The target was an ACT domain-containing protein from Pelagicoccus.

Target sequence: MNFEVKTQISVAIENTPGAIAELSDTLAAHDVSLNALTISESAHEGKFRFTACDPVAAKRSLEEQGYAVEVDEVLSIRLQDSKGRLAFLTKAFSDSGINIDYMYASVDEEGAGSRLILKVSNIHLATRVLTEIQVAA

Starting binder sequence: MSEEEQLERLRRLFRENFEIFYSQFGLEDEEEFERLFERAWEKYKKYAEEAGYELFLQAGGSISPEFLRRN

A model of the two together, with the target as the first chain:
């Protein structure tokens, strides 16, 4: 199973009209390129999470504009369109005591299958589990 | 690429991602799939309209499993 560890950036955004548009304009003004994103909202604020081509530059640009930025390590795993592969992965993590905090999916090239992004409780153990799965397969 | 073409492409990418999570949660009813997909797409489209379609296209039509909630 092909995987890599990527840097994810999370930005707190206000739950108000235009907040997402303003963030999008900031990213564009600084030439930040994204690979994947997800948005979650609560009554009071939302989180905009993404992986970027150059996460160091993205973090700096957002902080310079006054955003509160969080940085996390996440897994990026290419899945072929197979129900069994995702279920197998989640079971392997569960059997190893690894919690998946959240996930999202992205398409790099239409029709080529999806890339899965996972935030896990123990990234170091998770990479060892993935390495063992890759060898056994 | 026109805005209409961007929207159509984004819908296709979003659907591809949605199908992966649909199968993960044991959803097997095609009528239920279409209802959940249309509801999820309308919410997703709202974000894309606010942020601009190009940002979401760069992100490959990204989706999390929360879009599959039945309520």
């Amino acid at each position: 199973m092909n995987f890599e560890v990527k840097t994810q950036i999370s930005v707190a955004i206000e739950n108000t009209p235009g907040a997402i548009a303003e963030l999008s304009d900031t990213l564009a003004a600084h030439d930040v390129s994204l690979n994947a994103l997800t948005i979650s909202e609560s009554a009071h604020e939302g989180k905009f999470r993404f992986t970027a081509c150059d996460p160091v530059a993205a973090k700096r640009s957002l902080e310079e504009q006054g955003y509160a930025v969080e940085v996390d390590e996440v897994l990026s795993i290419r899945l072929q369109d197979s129900k069994g592969r995702l279920a197998f992965l989640t079971k392997a993590f569960s059997d190893s005591g690894i919690n998946i905090d959240y996930m999202y999916a992205s398409v790099d090239e239409e029709g080529a299958g999806s890339r899965l992004i996972l935030k896990v409780s123990n990234i170091h153990l998770a990479t060892r589990v993935l390495t063992e799965i890759q060898v056994a397969a | 690429m026109s805005e209409e073409e961007q929207l159509e492409r984004l819908r296709r990418l979003f659907r591809e991602n949605f199908e992966i999570f649909y199968s993960q949660f044991g959803l097997e009813d095609e009528e239920e799939f279409e209802r959940l997909f249309e509801r999820a797409w309308e919410k997703y489209k709202k974000y894309a309209e606010e942020a601009g379609y190009e940002l979401f296209l760069q992100a490959g039509g990204s989706i999390s499993p929360e879009f599959l909630r039945r309520n």

All structures and mutational effects described here were predicted by computer rather than measured.

## Variant 1: G61Q

G61, in the binder's strand, made only glancing contact with target A105. Once G61Q was made, the binder was predicted to grip the target far more loosely than the parent sequence did. No reliable bound arrangement emerged, so new contacts could not be assigned. Possibly the strand had too little room for a long polar side chain. The starting design remained the parent sequence.

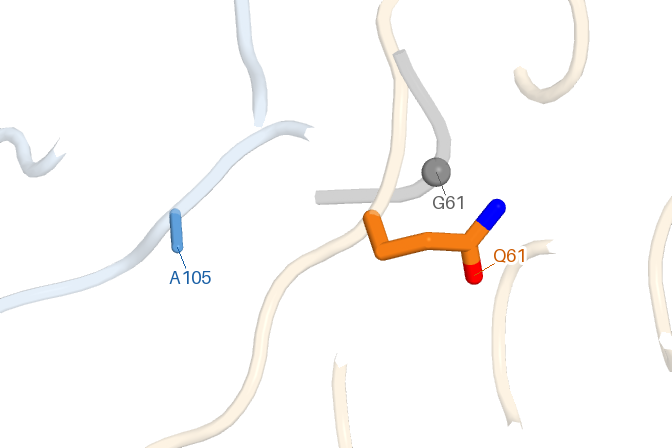
Binder G61Q beside target A105, with the old side chain in gray, the new one in orange and the target in blue. The close-ups each come from a single predicted structure, whose polar contacts are dashed; only those that persist from model to model count as bonds in the text.

## Variant 2: Y47W

Y47, in the binder's second helix, rested against target I20, I39 and E41 and hydrogen-bonded to E41. For Y47W, the computed verdict was a loss. Tryptophan kept the packing but not the hydrogen bond, and the binder's first helix lost contacts with target E110 and S114. The larger ring may have disturbed the binder's seating, and it was not kept.

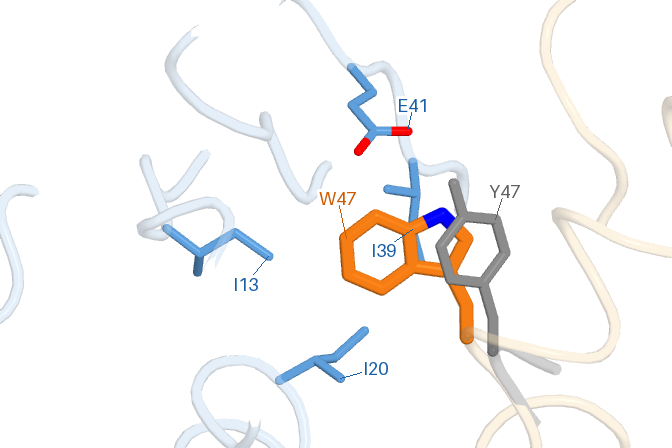
Binder Y47W with target I13, I20, I39 and E41.

## Variant 3: E16K, N17A and Q24E

Three mutations fell in the first helix. Binder E16 had touched target V107 and bonded to the G111 backbone; binder N17 had met target A105 and S106 and bonded to S114; binder Q24 had lain against target L86. Together, E16K, N17A and Q24E enhanced predicted affinity.

Binder K16 and A17 both packed against target V107, while binder E24 stayed on target L86. Target E109 now accepted a backbone hydrogen bond from binder K16 and formed salt bridges with binder R9 and R12, although contacts with target E110 were lost. A positive charge plausibly suited this acidic loop, but no mutation could be credited alone. This variant became the parent sequence.

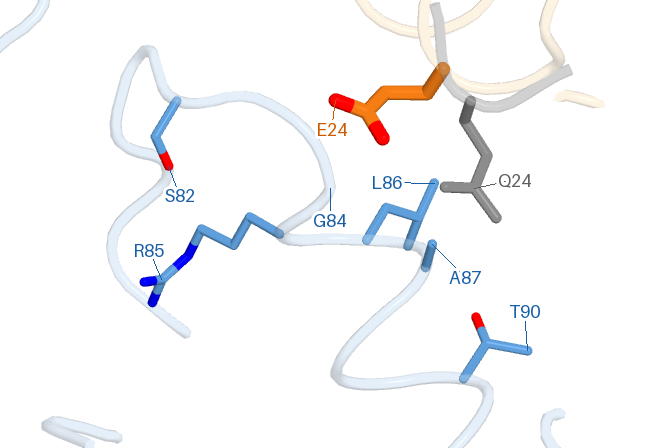
Binder Q24E with target S82, G84, R85, L86, A87 and T90.

## Variant 4: I20M

Consider I20M, which replaced a binder isoleucine lying against target L79. It left predicted binding about the same. Methionine only grazed target L79 and A105, and binder S62 lost its hydrogen bond to the target A105 backbone. Close packing here was apparently dispensable. The parent sequence was retained.

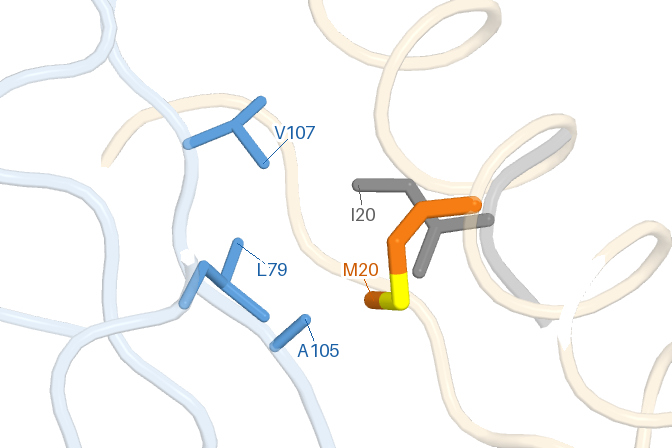
Binder I20M with target L79, A105 and V107.

## Variant 5: A51L

In the second helix, binder A51 hydrogen-bonded through its backbone to target S24. With A51L in place, the modelled grip was looser than that of the parent sequence. Leucine kept the bond and added packing against target I20, L23, S24 and F48, but binder E50 lost its bonds to the backbone of target G18 and A19. The added bulk may have displaced this neighboring glutamate. Alanine stayed.

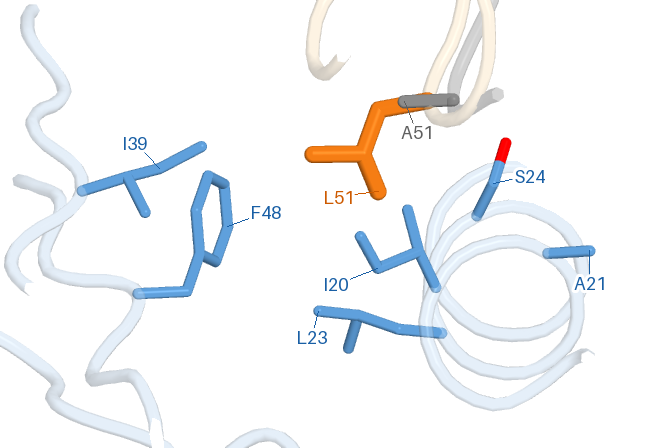
Binder A51L with target I20, A21, L23, S24, I39 and F48.

## Variant 6: F56Y and Q58L

In the third helix, binder F56 covered target L37 and I39, and binder Q58 bonded to the backbone of target L34. The predicted verdict on F56Y with Q58L was a loss. Tyrosine retained only target L37, and leucine scarcely reached target L34. Either a hydroxyl near a nonpolar surface or the missing amide hydrogen bond could have been responsible. Neither mutation was kept.

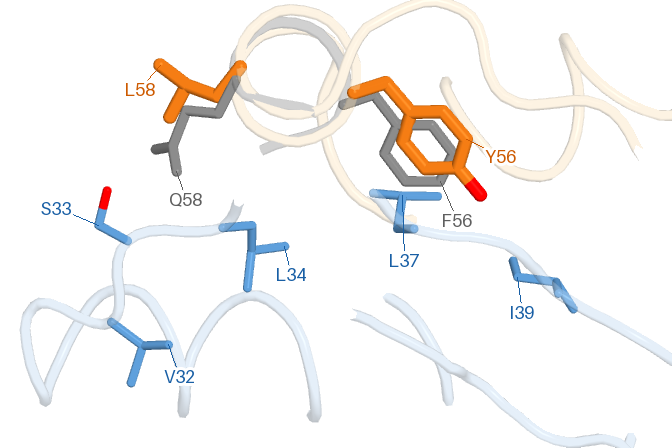
Binder F56Y and Q58L with target V32, S33, L34, L37 and I39.

## Variant 7: R9F and A51S

Binder R9, in the first helix, formed a salt bridge with target E109, while the binder A51 backbone bonded to target S24. The R9F and A51S mutations greatly reduced predicted affinity. The binder could not be placed with confidence, leaving no contacts to explain the result. Phenylalanine cannot form a salt bridge, but its effect could not be separated from that of serine. Both were discarded.

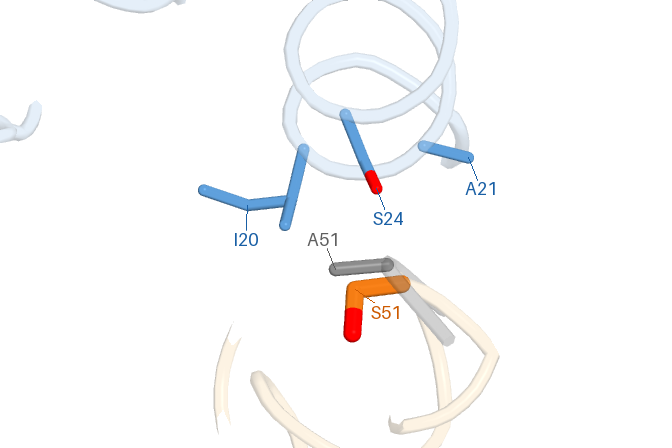
Binder A51S with target I20, A21 and S24.

## Variant 8: Y47L

Consider Y47L, which removed the binder ring that contacted target I20 and I39 and bonded to E41. Predicted binding was essentially unchanged. Leucine touched only target I39, and binder L55 gained contact with target F48. This suggested that neither the aromatic ring nor its hydrogen bond was essential. The parent sequence kept tyrosine.

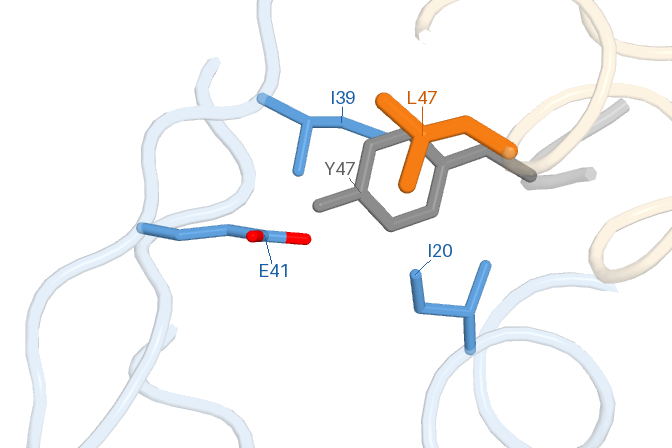
Binder Y47L with target I20, I39 and E41.

## Variant 9: F21L and G61A

Binder F21, in the first helix, sat among target L86, M103, Y104, A105 and L116, while binder G61 now paired backbone to backbone with target V107. Once F21L and G61A were made, the binder was predicted to hold the target more tightly.

Leucine contacted just target M103 and A105, and alanine preserved the backbone pairing. Binder E24 gained a bond to the target R85 backbone, and binder A59 and S62 reached target L34 and Y104, respectively. Leucine may have allowed closer seating, or alanine may have steadied the strand. Both passed into the new parent sequence.

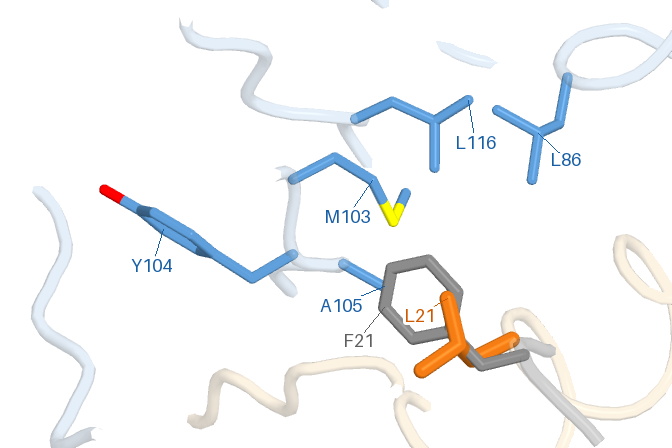
Binder F21L with target L86, M103, Y104, A105 and L116.

## Variant 10: I63V

In the strand, binder I63 shared a backbone hydrogen bond with target A105. For I63V, the computed verdict was a gain. Valine kept that bond, and binder L13 regained contact with target D108. Both side chains are beta-branched and suit strands, and the local contacts did not explain the advantage of the smaller one. This variant became the parent sequence.

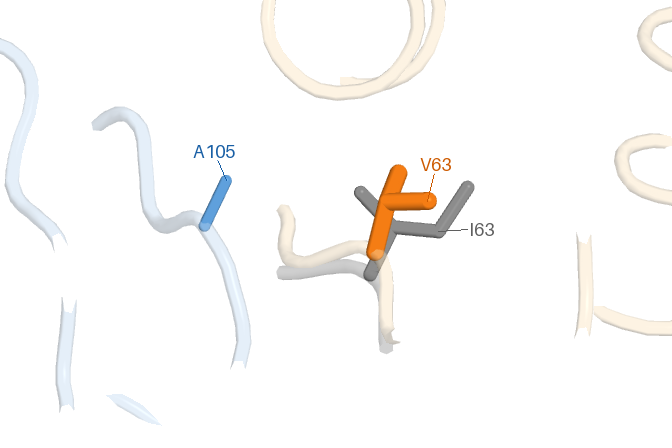
Binder I63V beside target A105.

## Variant 11: L57A

Binder L57, in the third helix, only brushed target E109. The L57A mutation reduced predicted affinity. Alanine lightly touched target D108, the binder shifted, and its E50 lost bonds to the backbone of target I20 and A21. Despite its scant target contact, leucine may have supported the binder's own shape, and it was retained.

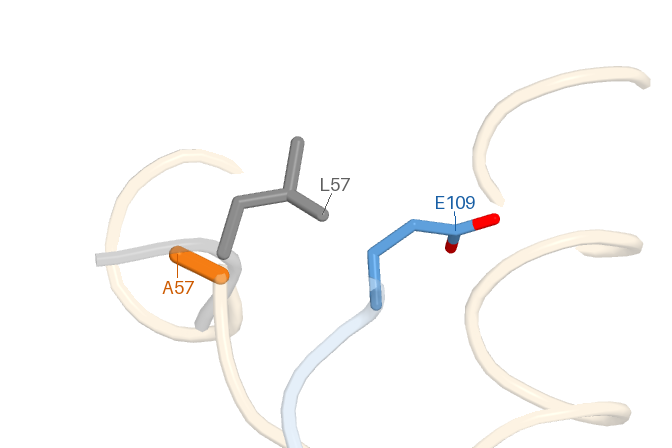
Binder L57A beside target E109.

## Variant 12: F56I and L57E

Consider F56I with L57E, at binder positions that had packed against target L37 and grazed target E109, respectively. The pair sharply worsened predicted binding. Isoleucine still met target L37, while glutamate skirted target N35 and D108. The binder moved, losing polar interactions made by its R9, E24 and E50. Repulsion from the acidic target loop or loss of the aromatic ring might have contributed. The parent sequence stood.

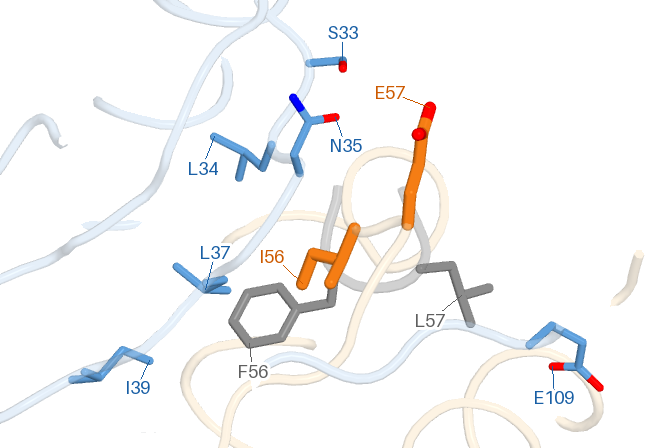
Binder F56I and L57E with target S33, L34, N35, L37, I39 and E109.

## Variant 13: Y47H and L55N

Binder Y47 engaged target I20, I39 and E41, and binder L55, in the third helix, lay against target S24 and L34. With Y47H and L55N made, the expected grip was far looser. Histidine kept the packing but lost the bond to target E41; asparagine traded its packing for a bond to target S24. Since Y47L had been tolerated, the loss of nonpolar surface at binder position 55 was a plausible cause, though neither mutation was tested alone. Both were dropped.

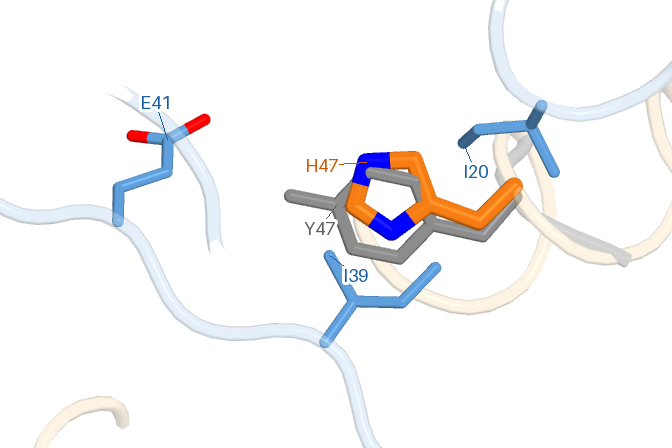
Binder Y47H with target I20, I39 and E41.

## Variant 14: A59G and V63A

Binder A59, in the third helix, nestled against target L34, A36 and L37, and binder V63 paired with the target A105 backbone. The modelled verdict on A59G with V63A was a loss. Glycine formed a backbone bond with target A36 but gave up the packing, while binder A63 lost its pairing and only skimmed target Y104 and A105. Trimming these side chains may have loosened the helix and adjoining strand. The parent sequence was unchanged.

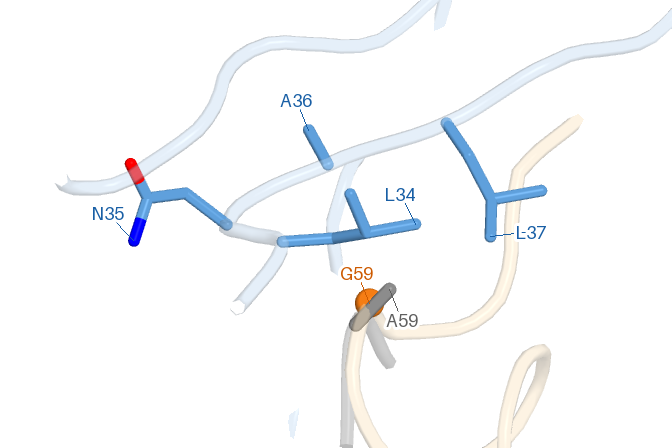
Binder A59G with target L34, N35, A36 and L37.

## Variant 15: V63A

V63A alone shortened the binder residue paired with target A105. The mutation was about neutral with respect to predicted affinity. Alanine preserved the backbone bond, which apparently did not require a branched side chain. The preceding loss therefore probably arose from A59G, alone or in combination with V63A. Valine remained in the parent sequence.

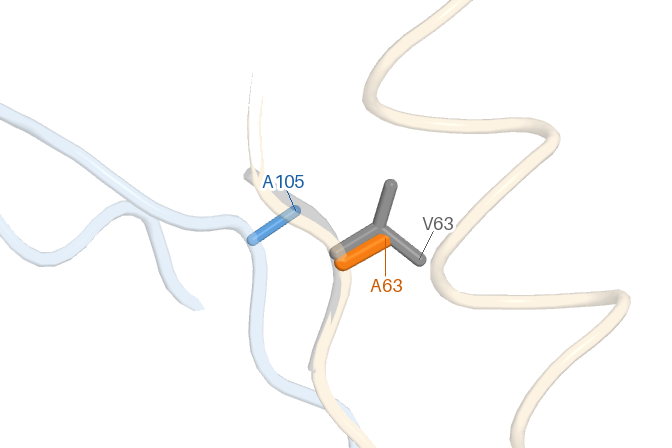
Binder V63A beside target A105.

## Variant 16: K16L and S64I

Consider K16L with S64I. Binder K16 had rested on target V107, and binder S64, in the loop after the strand, had lightly touched target M103 and Y104. The pair made predicted binding much worse. Leucine found no consistent partner, and isoleucine only grazed target T38, S40, Y102 and M103. The binder shifted, breaking the backbone bond between its A61 and target V107. Lost charge near the acidic loop or added bulk beside the strand could have caused this. Neither mutation was kept.

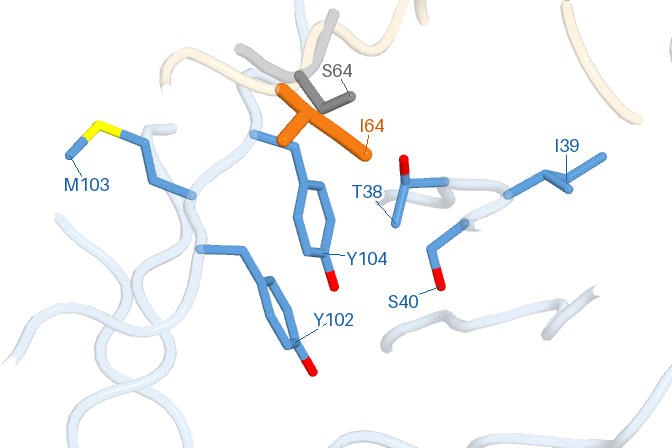
Binder S64I with target T38, I39, S40, Y102, M103 and Y104.

## The resulting design

Variant 10 was the best overall, with far better predicted binding than the starting design and a confidently modelled interface. It carried E16K, N17A, F21L, Q24E, G61A and I63V.

Final binder sequence: MSEEEQLERLRRLFRKAFEILYSEFGLEDEEEFERLFERAWEKYKKYAEEAGYELFLQAGASVSPEFLRRN

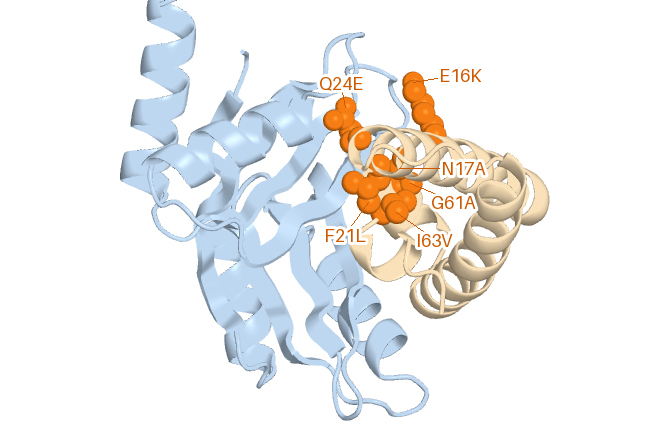
The final complex, with the target in pale blue, the binder in pale orange and side chains that differ from the start as orange spheres.

The predictions favored a binder strand with compact side chains, alanine at 61 and valine or alanine at 63, whose backbone paired with target V107 and A105. Beside it, nonpolar binder L55, F56 and A59 covered the target surface around L34 and L37. In the second helix, binder E50 bonded to the target backbone from G18 to A21, alanine was preferred to leucine at 51, and position 47 accepted tyrosine or leucine.

In the binder's first helix, the favored combination placed positive R9 and K16 near the acidic target loop, small A17 on target V107, L21 on target M103 and A105, and E24 against the backbone of target R85 and L86. These preferences came from grouped mutations and were individually less certain.

The predictions disfavored glutamine at binder position 61, tryptophan at 47 and alanine at 57, along with combinations that removed the positive charges at 9 or 16 or made the third helix's nonpolar residues smaller or more polar. Overall, they favored side chains that fitted without disturbing the hydrogen bonds to the target's backbone.